# Mutating a nanobody against a Methylocystaceae response regulator

The target is a response regulator from Methylocystaceae.

Target sequence, possibly a single domain of the protein: MSGNEPIRILVVEDEPAIAADLCFVVEEVGYEIGGTASSVDEALKLIEHEEIDGVILDANLRGSSSASVADALRAKKLPFFVLSGYLQRQLPEPLCGAPFLAKPYDQDELTSRILALARQ

Starting nanobody, numbered sequentially along the chain: QVQLVESGGGVVQPGRSLRLSCAASGFTDSNYYMGWYRQAPGKQRELVASISVKYGRTYYADSVKGRFTISRDNSKNTMYLQMNSLKPEDTAVYYCAKIDFDSRYPYTVVWGQGTQVTVSS

Co-folded model of the target and the binder:
Amino acid sequence: MSGNEPIRILVVEDEPAIAADLCFVVEEVGYEIGGTASSVDEALKLIEHEEIDGVILDANLRGSSSASVADALRAKKLPFFVLSGYLQRQLPEPLCGAPFLAKPYDQDELTSRILALARQ
Amino acid sequence: QVQLVESGGGVVQPGRSLRLSCAASGFTDSNYYMGWYRQAPGKQRELVASISVKYGRTYYADSVKGRFTISRDNSKNTMYLQMNSLKPEDTAVYYCAKIDFDSRYPYTVVWGQGTQVTVSS
């Protein structure tokens, strides 16, 4: 991590109220929003074309699994953690091996996971 | 079962105020979001304001910042949207929503039936 370059976080979440709250916490800890995505296709485009240092990845986007986004993140060695209302063991393989935050989460847990993205 | 009933909509002149209410029943979990969404004719439903019920953290769309205030009365399970300095572009059906986490899905949205707000001279 460069001392002069802000950490840029991609938020991948399809519910606007949840995405807005995640963005607030990211900015509260001093990181920047590198983008927001509400679908797999949108997330993949941002990962390919934007400067992103870490990702908050919802396990499910509009009823579809985000497993292919996790595959892309691993291929690019981009740190991420998974948000899910499912148990971790119920997730597809690309998602179940990542750091995990269960919904509903409290703010301290969310903040800790976000801060850890820069340390990976 | 969660039920949401909106009230307080109406027809008003530009610059005036309205307060929307959303009475909620049938739920006990405090770790969720409530919000106001609106849908103007021919447009997609958009988030206007939301509140994290557990933490009281609020969000406002840029188009309403400084004019609208979301609040909640815990004792009455009622959420409000105070809408000041109303403009014609605020004309829409306003929906109360509860965004809740459900073991079946990453989240569940329960919608009210909506209340019409019309701002015209």

All structures and binding effects here are computed, not measured.

## N31D, R57K and Y59T

The first variant combines N31D, R57K and Y59T, and it heavily underperforms the starting design in silico. In that baseline, binder Asn31 rests against target Pro104, and binder Tyr59 against target Ala20. Binder Arg57 forms a salt bridge to target Asp21, lies against target Phe24 and hydrogen-bonds to target Gln107.

Lysine keeps the charge but lacks arginine's flat guanidinium group, which may matter here. The variant cannot be placed reliably, however, and no single mutation can be blamed.

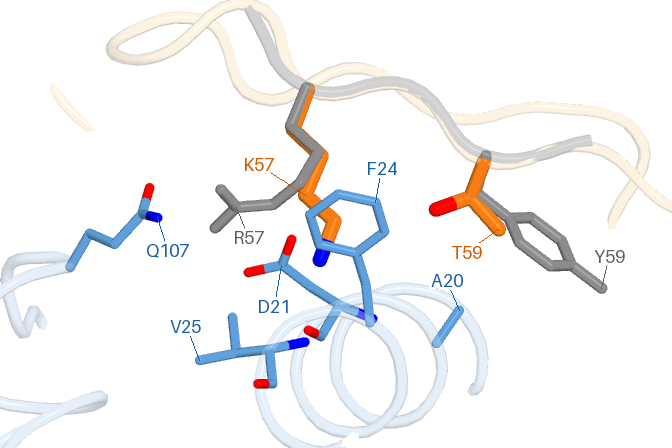
R57K and Y59T overlaid on the earlier pose, with old side chains in gray, new ones in orange, and target residues including Ala20, Asp21 and Phe24 in blue. In every panel, a dashed line is a polar contact in that particular model; only those that persist from model to model count as bonds in the text.

## Y107R

Y107R, in CDR3, leaves computed binding about level and is not kept. The tyrosine hydrogen-bonds to target Asp14 and touches target Glu15 and Ile18, while the arginine forms salt bridges with both acids. Elsewhere, binder Arg104 gains contact with target Gly85, but binder Asn31 leaves target Pro104 and binder Tyr33 loses its hydrogen bond to target Tyr105. These gains and losses may cancel.

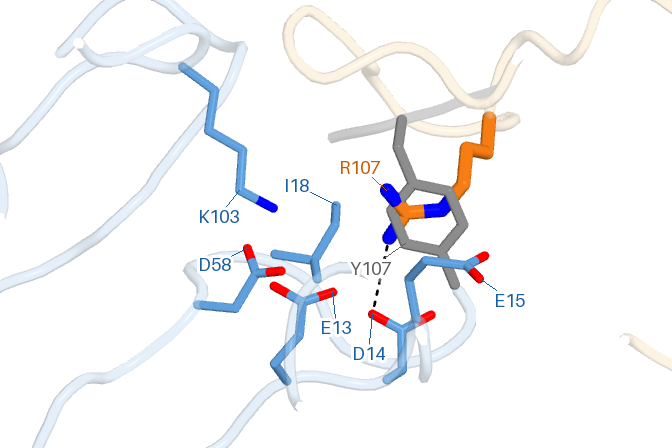
Y107R beside target Asp14, Glu15 and Ile18.

## R57Y

The calculation strongly disfavors R57Y, in CDR2. Tyrosine could in principle lie against target Phe24, but a neutral ring cannot replace the salt bridge to target Asp21. That is a plausible cause, though there is no dependable structure to confirm it.

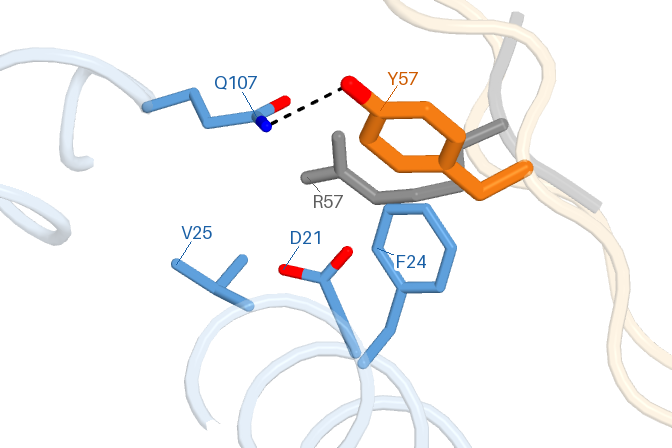
R57Y with target Asp21, Phe24, Val25 and Gln107.

## Y33N, I99L and Y107H

With Y33N, I99L and Y107H together, computed binding goes down sharply. Binder Tyr33, in CDR1, normally sits against target Ile18 and hydrogen-bonds to target Asp21 and Tyr105. Binder Ile99 and Tyr107 both cover target Glu15 and Ile18. Shrinking or reshaping all three may loosen the fit around that isoleucine, but the variant's placement is too uncertain to tell.

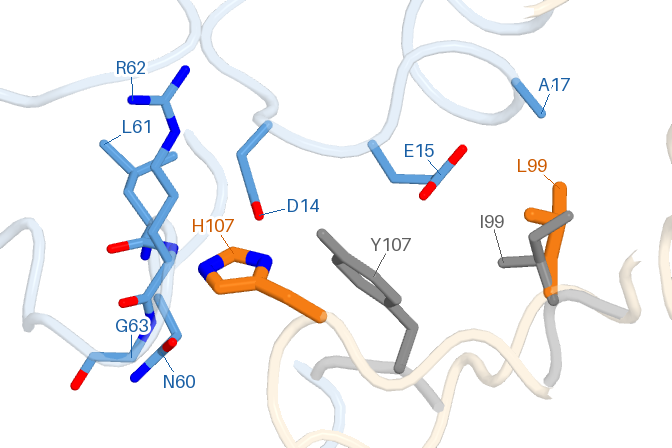
Y107H and I99L superimposed on the earlier pose, near target Asp14, Glu15 and Ala17.

## Y33E

Y33E is expected to be a much weaker binder. It removes the ring lying against target Ile18 and puts a negative charge where the tyrosine hydrogen-bonds to target Asp21. No convincing complex emerges, so lost packing and charge repulsion are inferences from the baseline.

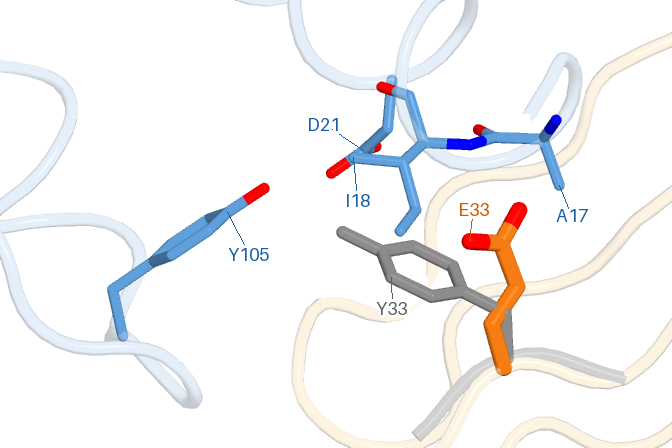
Y33E on the earlier pose, among target Ala17, Ile18, Asp21 and Tyr105.

## F101R

The predicted effect of F101R is negative. This CDR3 phenylalanine nestles against target Ile18, Lys103 and Pro104. Arginine would bring a positive charge close to that lysine, which may explain the decline, although the variant's binding geometry is unresolved.

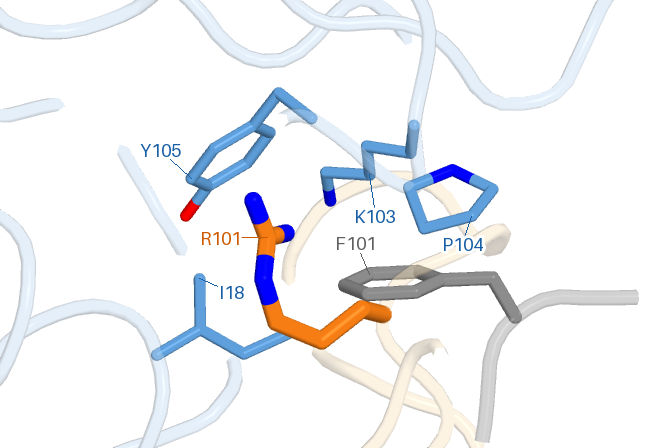
F101R set onto the earlier pose, by target Ile18, Lys103 and Pro104.

## S52N

S52N outperforms the starting design by a wide margin in silico and becomes the baseline. The serine, in CDR2, has no lasting contact with the target. Asparagine both touches target Asp21 and hydrogen-bonds to it. Its longer side chain apparently closes the gap, adding a neutral donor to a carboxylate already held by binder Tyr33 and Arg57.

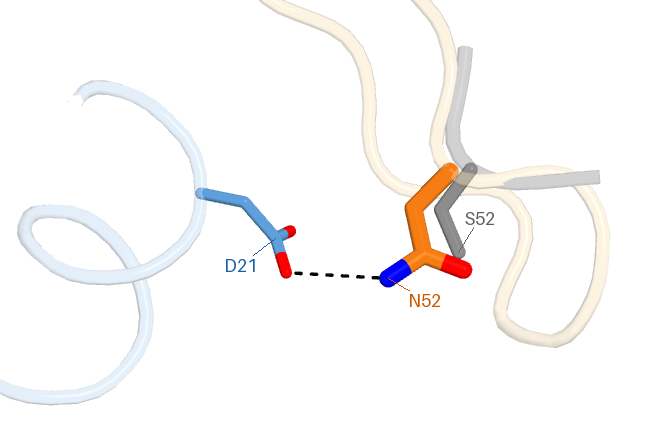
S52N next to target Asp21.

## R104G

R104G makes little difference to predicted binding, so the baseline keeps its arginine. That CDR3 residue only grazes target Tyr86. Glycine makes no stable contact, while neighboring binder Tyr105 settles against target Tyr86. The arginine side chain seems to contribute little.

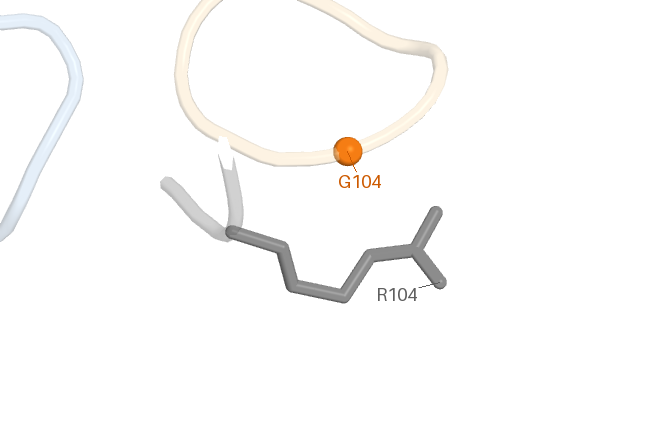
R104G, with the old binder overlaid on the new pose and no target residue near enough to draw.

## Y107K

The calculation rates Y107K about equal to the baseline, and it is not adopted. The tyrosine's hydrogen bond to target Asp14 gives way to salt bridges with target Glu13, Asp14 and Asp58. Lysine suits this acidic cluster, but it also approaches the positive target Lys103. That repulsion, or the cost of pulling charges out of water, may offset the gain.

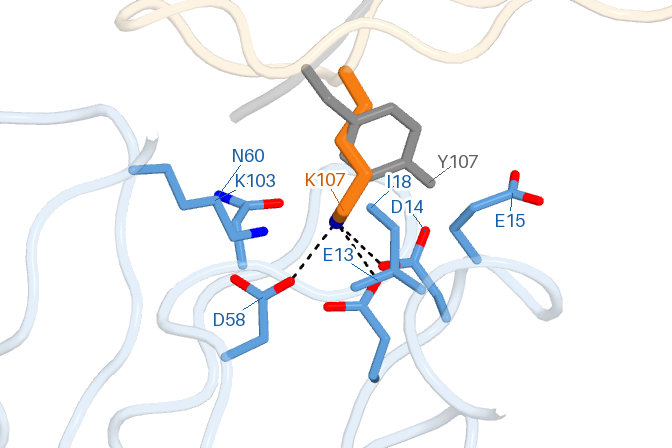
Y107K among target Glu13, Asp14, Asp58 and Lys103.

## F101D, S103L and P106L

Computed binding falls steeply when F101D, S103L and P106L are combined in CDR3. In the baseline, binder Phe101 lies against target Ile18, Lys103 and Pro104, binder Ser103 skims the surface around target Gly85, and binder Pro106 meets target Asn60 and Tyr86. Losing the rigid proline and adding bulky leucines could reshape the loop. Without a trustworthy structure or separate variants, the cause stays open.

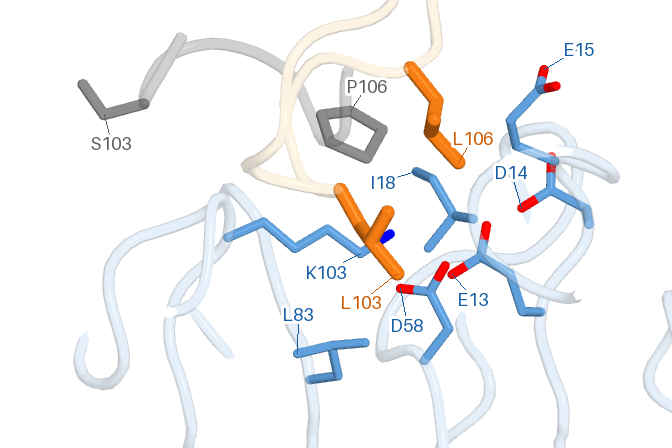
P106L and S103L mapped onto the earlier pose, with target residues including Glu13, Asp14, Asp58 and Lys103.

## N52D

N52D greatly underperforms in silico. Aspartate is about the size of asparagine, but it lacks the amide that donates a hydrogen bond to target Asp21, and it shares that residue's negative charge. The complex cannot be modelled with confidence, yet such a close swap suggests that chemistry matters here as well as reach.

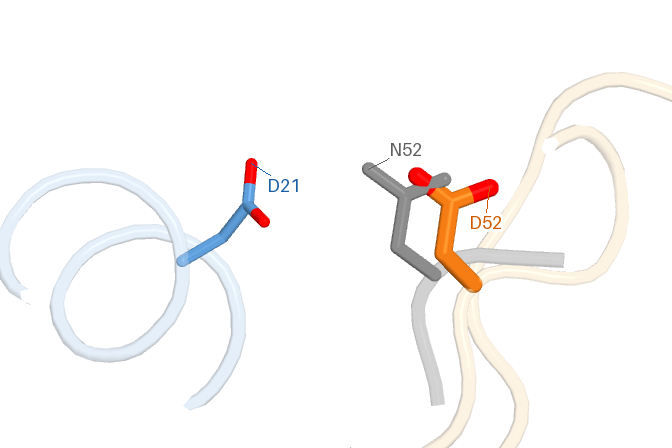
N52D alongside target Asp21.

## F101D, Y105G and Y107K

The combination of F101D, Y105G and Y107K is favored by the calculation, and all three mutations join S52N in the baseline. Binder Asp101 still touches target Ile18, as the phenylalanine does, and adds a salt bridge to target Lys103, despite lying near target Glu13 and Asp58. Binder Lys107 pairs with those two acids and target Asp14. Where binder Tyr105 only brushes the surface, Gly105 forms a backbone-to-backbone hydrogen bond with target Gly85. Binder Asn31 loses its contact with target Pro104, and binder Tyr33 its bond to target Tyr105.

Y107K alone is neutral, and F101D also appears in a strongly disfavored variant, so context seems important. Each new charge may ease the repulsion the other faces, while glycine may let the backbone draw closer. None of the three can be credited individually.

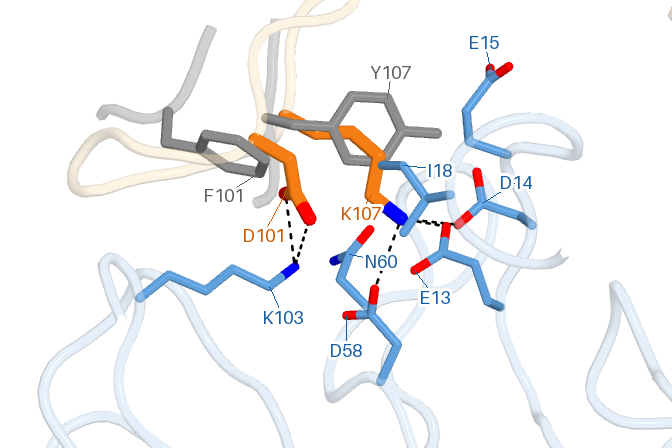
Y107K and F101D with target Glu13, Asp14, Asp58 and Lys103.

## Y55G, D101L and K107Y

A variant carrying Y55G, D101L and K107Y is expected to bind far more weakly than the new baseline. Binder Tyr55, in CDR2, leans on target Gln107 and hydrogen-bonds to its backbone, and glycine does neither. Binder Leu101 touches target Ile18 and Pro104, and binder Tyr107 recovers its hydrogen bond to target Asp14, but both positions give up their salt bridges. Together these losses probably outweigh the gains, which include the restored bond from binder Tyr33 to target Tyr105.

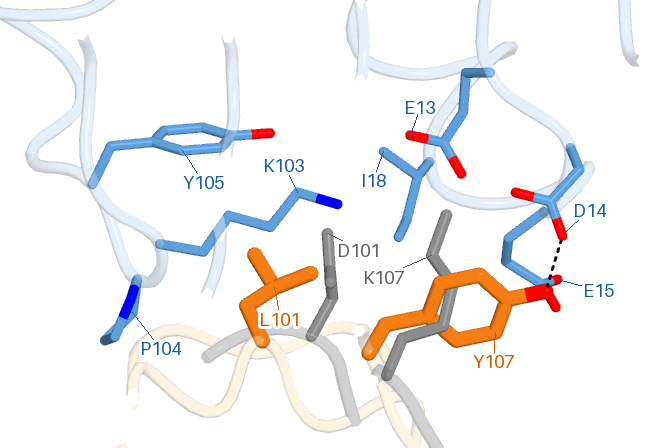
K107Y and D101L near target Asp14, Ile18, Lys103 and Pro104.

## Y55R, G56D and D101F

Y55R, G56D and D101F together have a large negative predicted effect. They remove the tyrosine that holds target Gln107 and the aspartate paired with target Lys103. Binder Gly56 has no persistent contact, though replacing a glycine can strain a loop. Any of these could contribute, and the prediction offers no reliable arrangement to distinguish them.

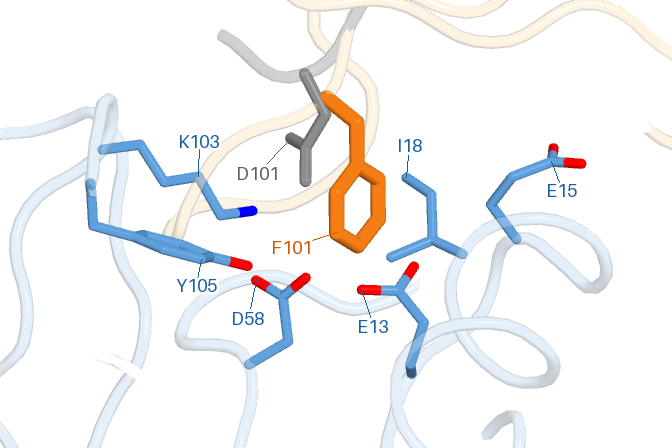
D101F placed on the earlier pose, near target Glu13, Ile18, Asp58 and Lys103.

## Y33F, Y59D and S103G

Computed binding goes down with Y33F, Y59D and S103G. Binder Phe33 keeps the ring's contacts with target Ala17, Ile18 and Asp21, but has no hydroxyl to bond to the aspartate. Binder Asp59 still touches target Ala20, and binder Gly103 gains a backbone hydrogen bond to target Gly85. The missing hydroxyl, or an added negative charge near an acidic helix, could account for the loss.

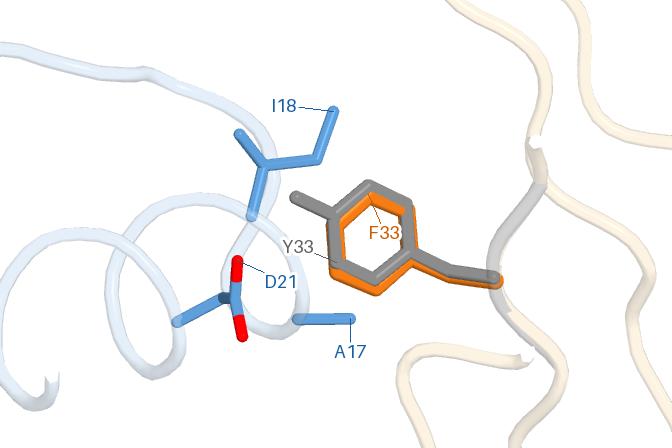
Y33F against target Ala17, Ile18 and Asp21.

## N52D, Y59V and G105R

The variant with N52D, Y59V and G105R is strongly disfavored by the calculation. Binder Asp52 puts a negative charge beside target Asp21 in place of a hydrogen bond. Binder Arg105 loses the backbone bond to target Gly85, while binder Val59 stays on target Ala20.

The nanobody also shifts: its Pro106 meets target Gly63, but its Tyr55 leaves target Gln107 and its Arg57 slips off target Phe24. N52D is a likely contributor, given its result alone.

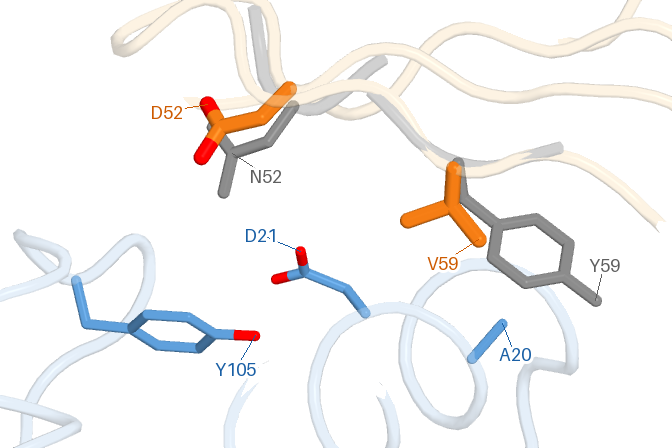
Y59V and N52D near target Ala20, Asp21 and Tyr105, with the old binder overlaid on the new pose.

## Y55S

Y55S underperforms the baseline in silico. Serine keeps neither the contact with target Gln107 nor the hydrogen bond to its backbone. Both side chains carry a hydroxyl, so the tyrosine's advantage probably lies in the reach and surface of its ring.

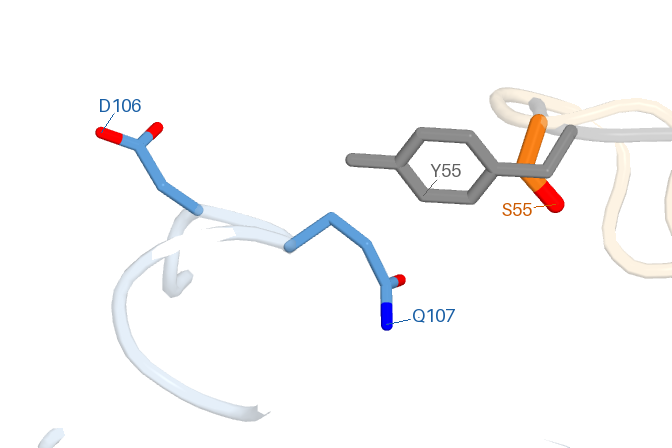
Y55S beside target Asp106 and Gln107.

## The final design: S52N, F101D, Y105G and Y107K

The best design overall carries S52N, F101D, Y105G and Y107K. It is expected to be a much stronger binder than the start, and its interface is predicted with moderate confidence.

Final sequence: QVQLVESGGGVVQPGRSLRLSCAASGFTDSNYYMGWYRQAPGKQRELVASINVKYGRTYYADSVKGRFTISRDNSKNTMYLQMNSLKPEDTAVYYCAKIDDDSRGPKTVVWGQGTQVTVSS

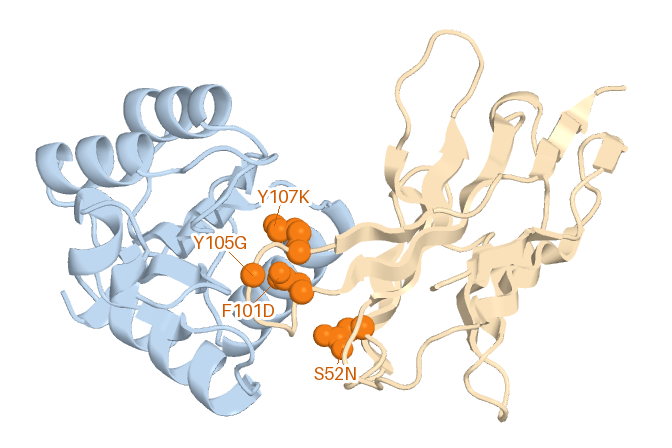
The whole final complex, with the target in pale blue, the binder in pale orange and side chains that differ from the start as orange spheres.

## What this target wants from a binder

The predictions favor surrounding target Asp21 with hydrogen-bond donors: binder Tyr33, Asn52 and the positively charged Arg57. Asn52 has the most direct support, since S52N brings a large computed gain on its own. Binder position 55 favors a tyrosine, long enough to reach target Gln107.

In CDR3, they favor matching the target's mixed charges as a set. Binder Asp101 faces target Lys103, binder Lys107 faces target Glu13, Asp14 and Asp58, and binder Gly105 bonds to the target backbone.

Binder Leu47, Tyr59 and Ile99 provide packing along the target helix that includes Ala17, Ile18 and Ala20, while binder Tyr37 hydrogen-bonds to target Glu15. None of these is mutated alone, so their importance is less certain.

The calculations argue against acids at binder positions 33 and 52, tyrosine at 57, serine at 55 and arginine at 101. They also caution against judging a mutation by its salt bridges, since a positive side chain at binder position 107 forms them readily yet leaves predicted binding about the same when introduced alone.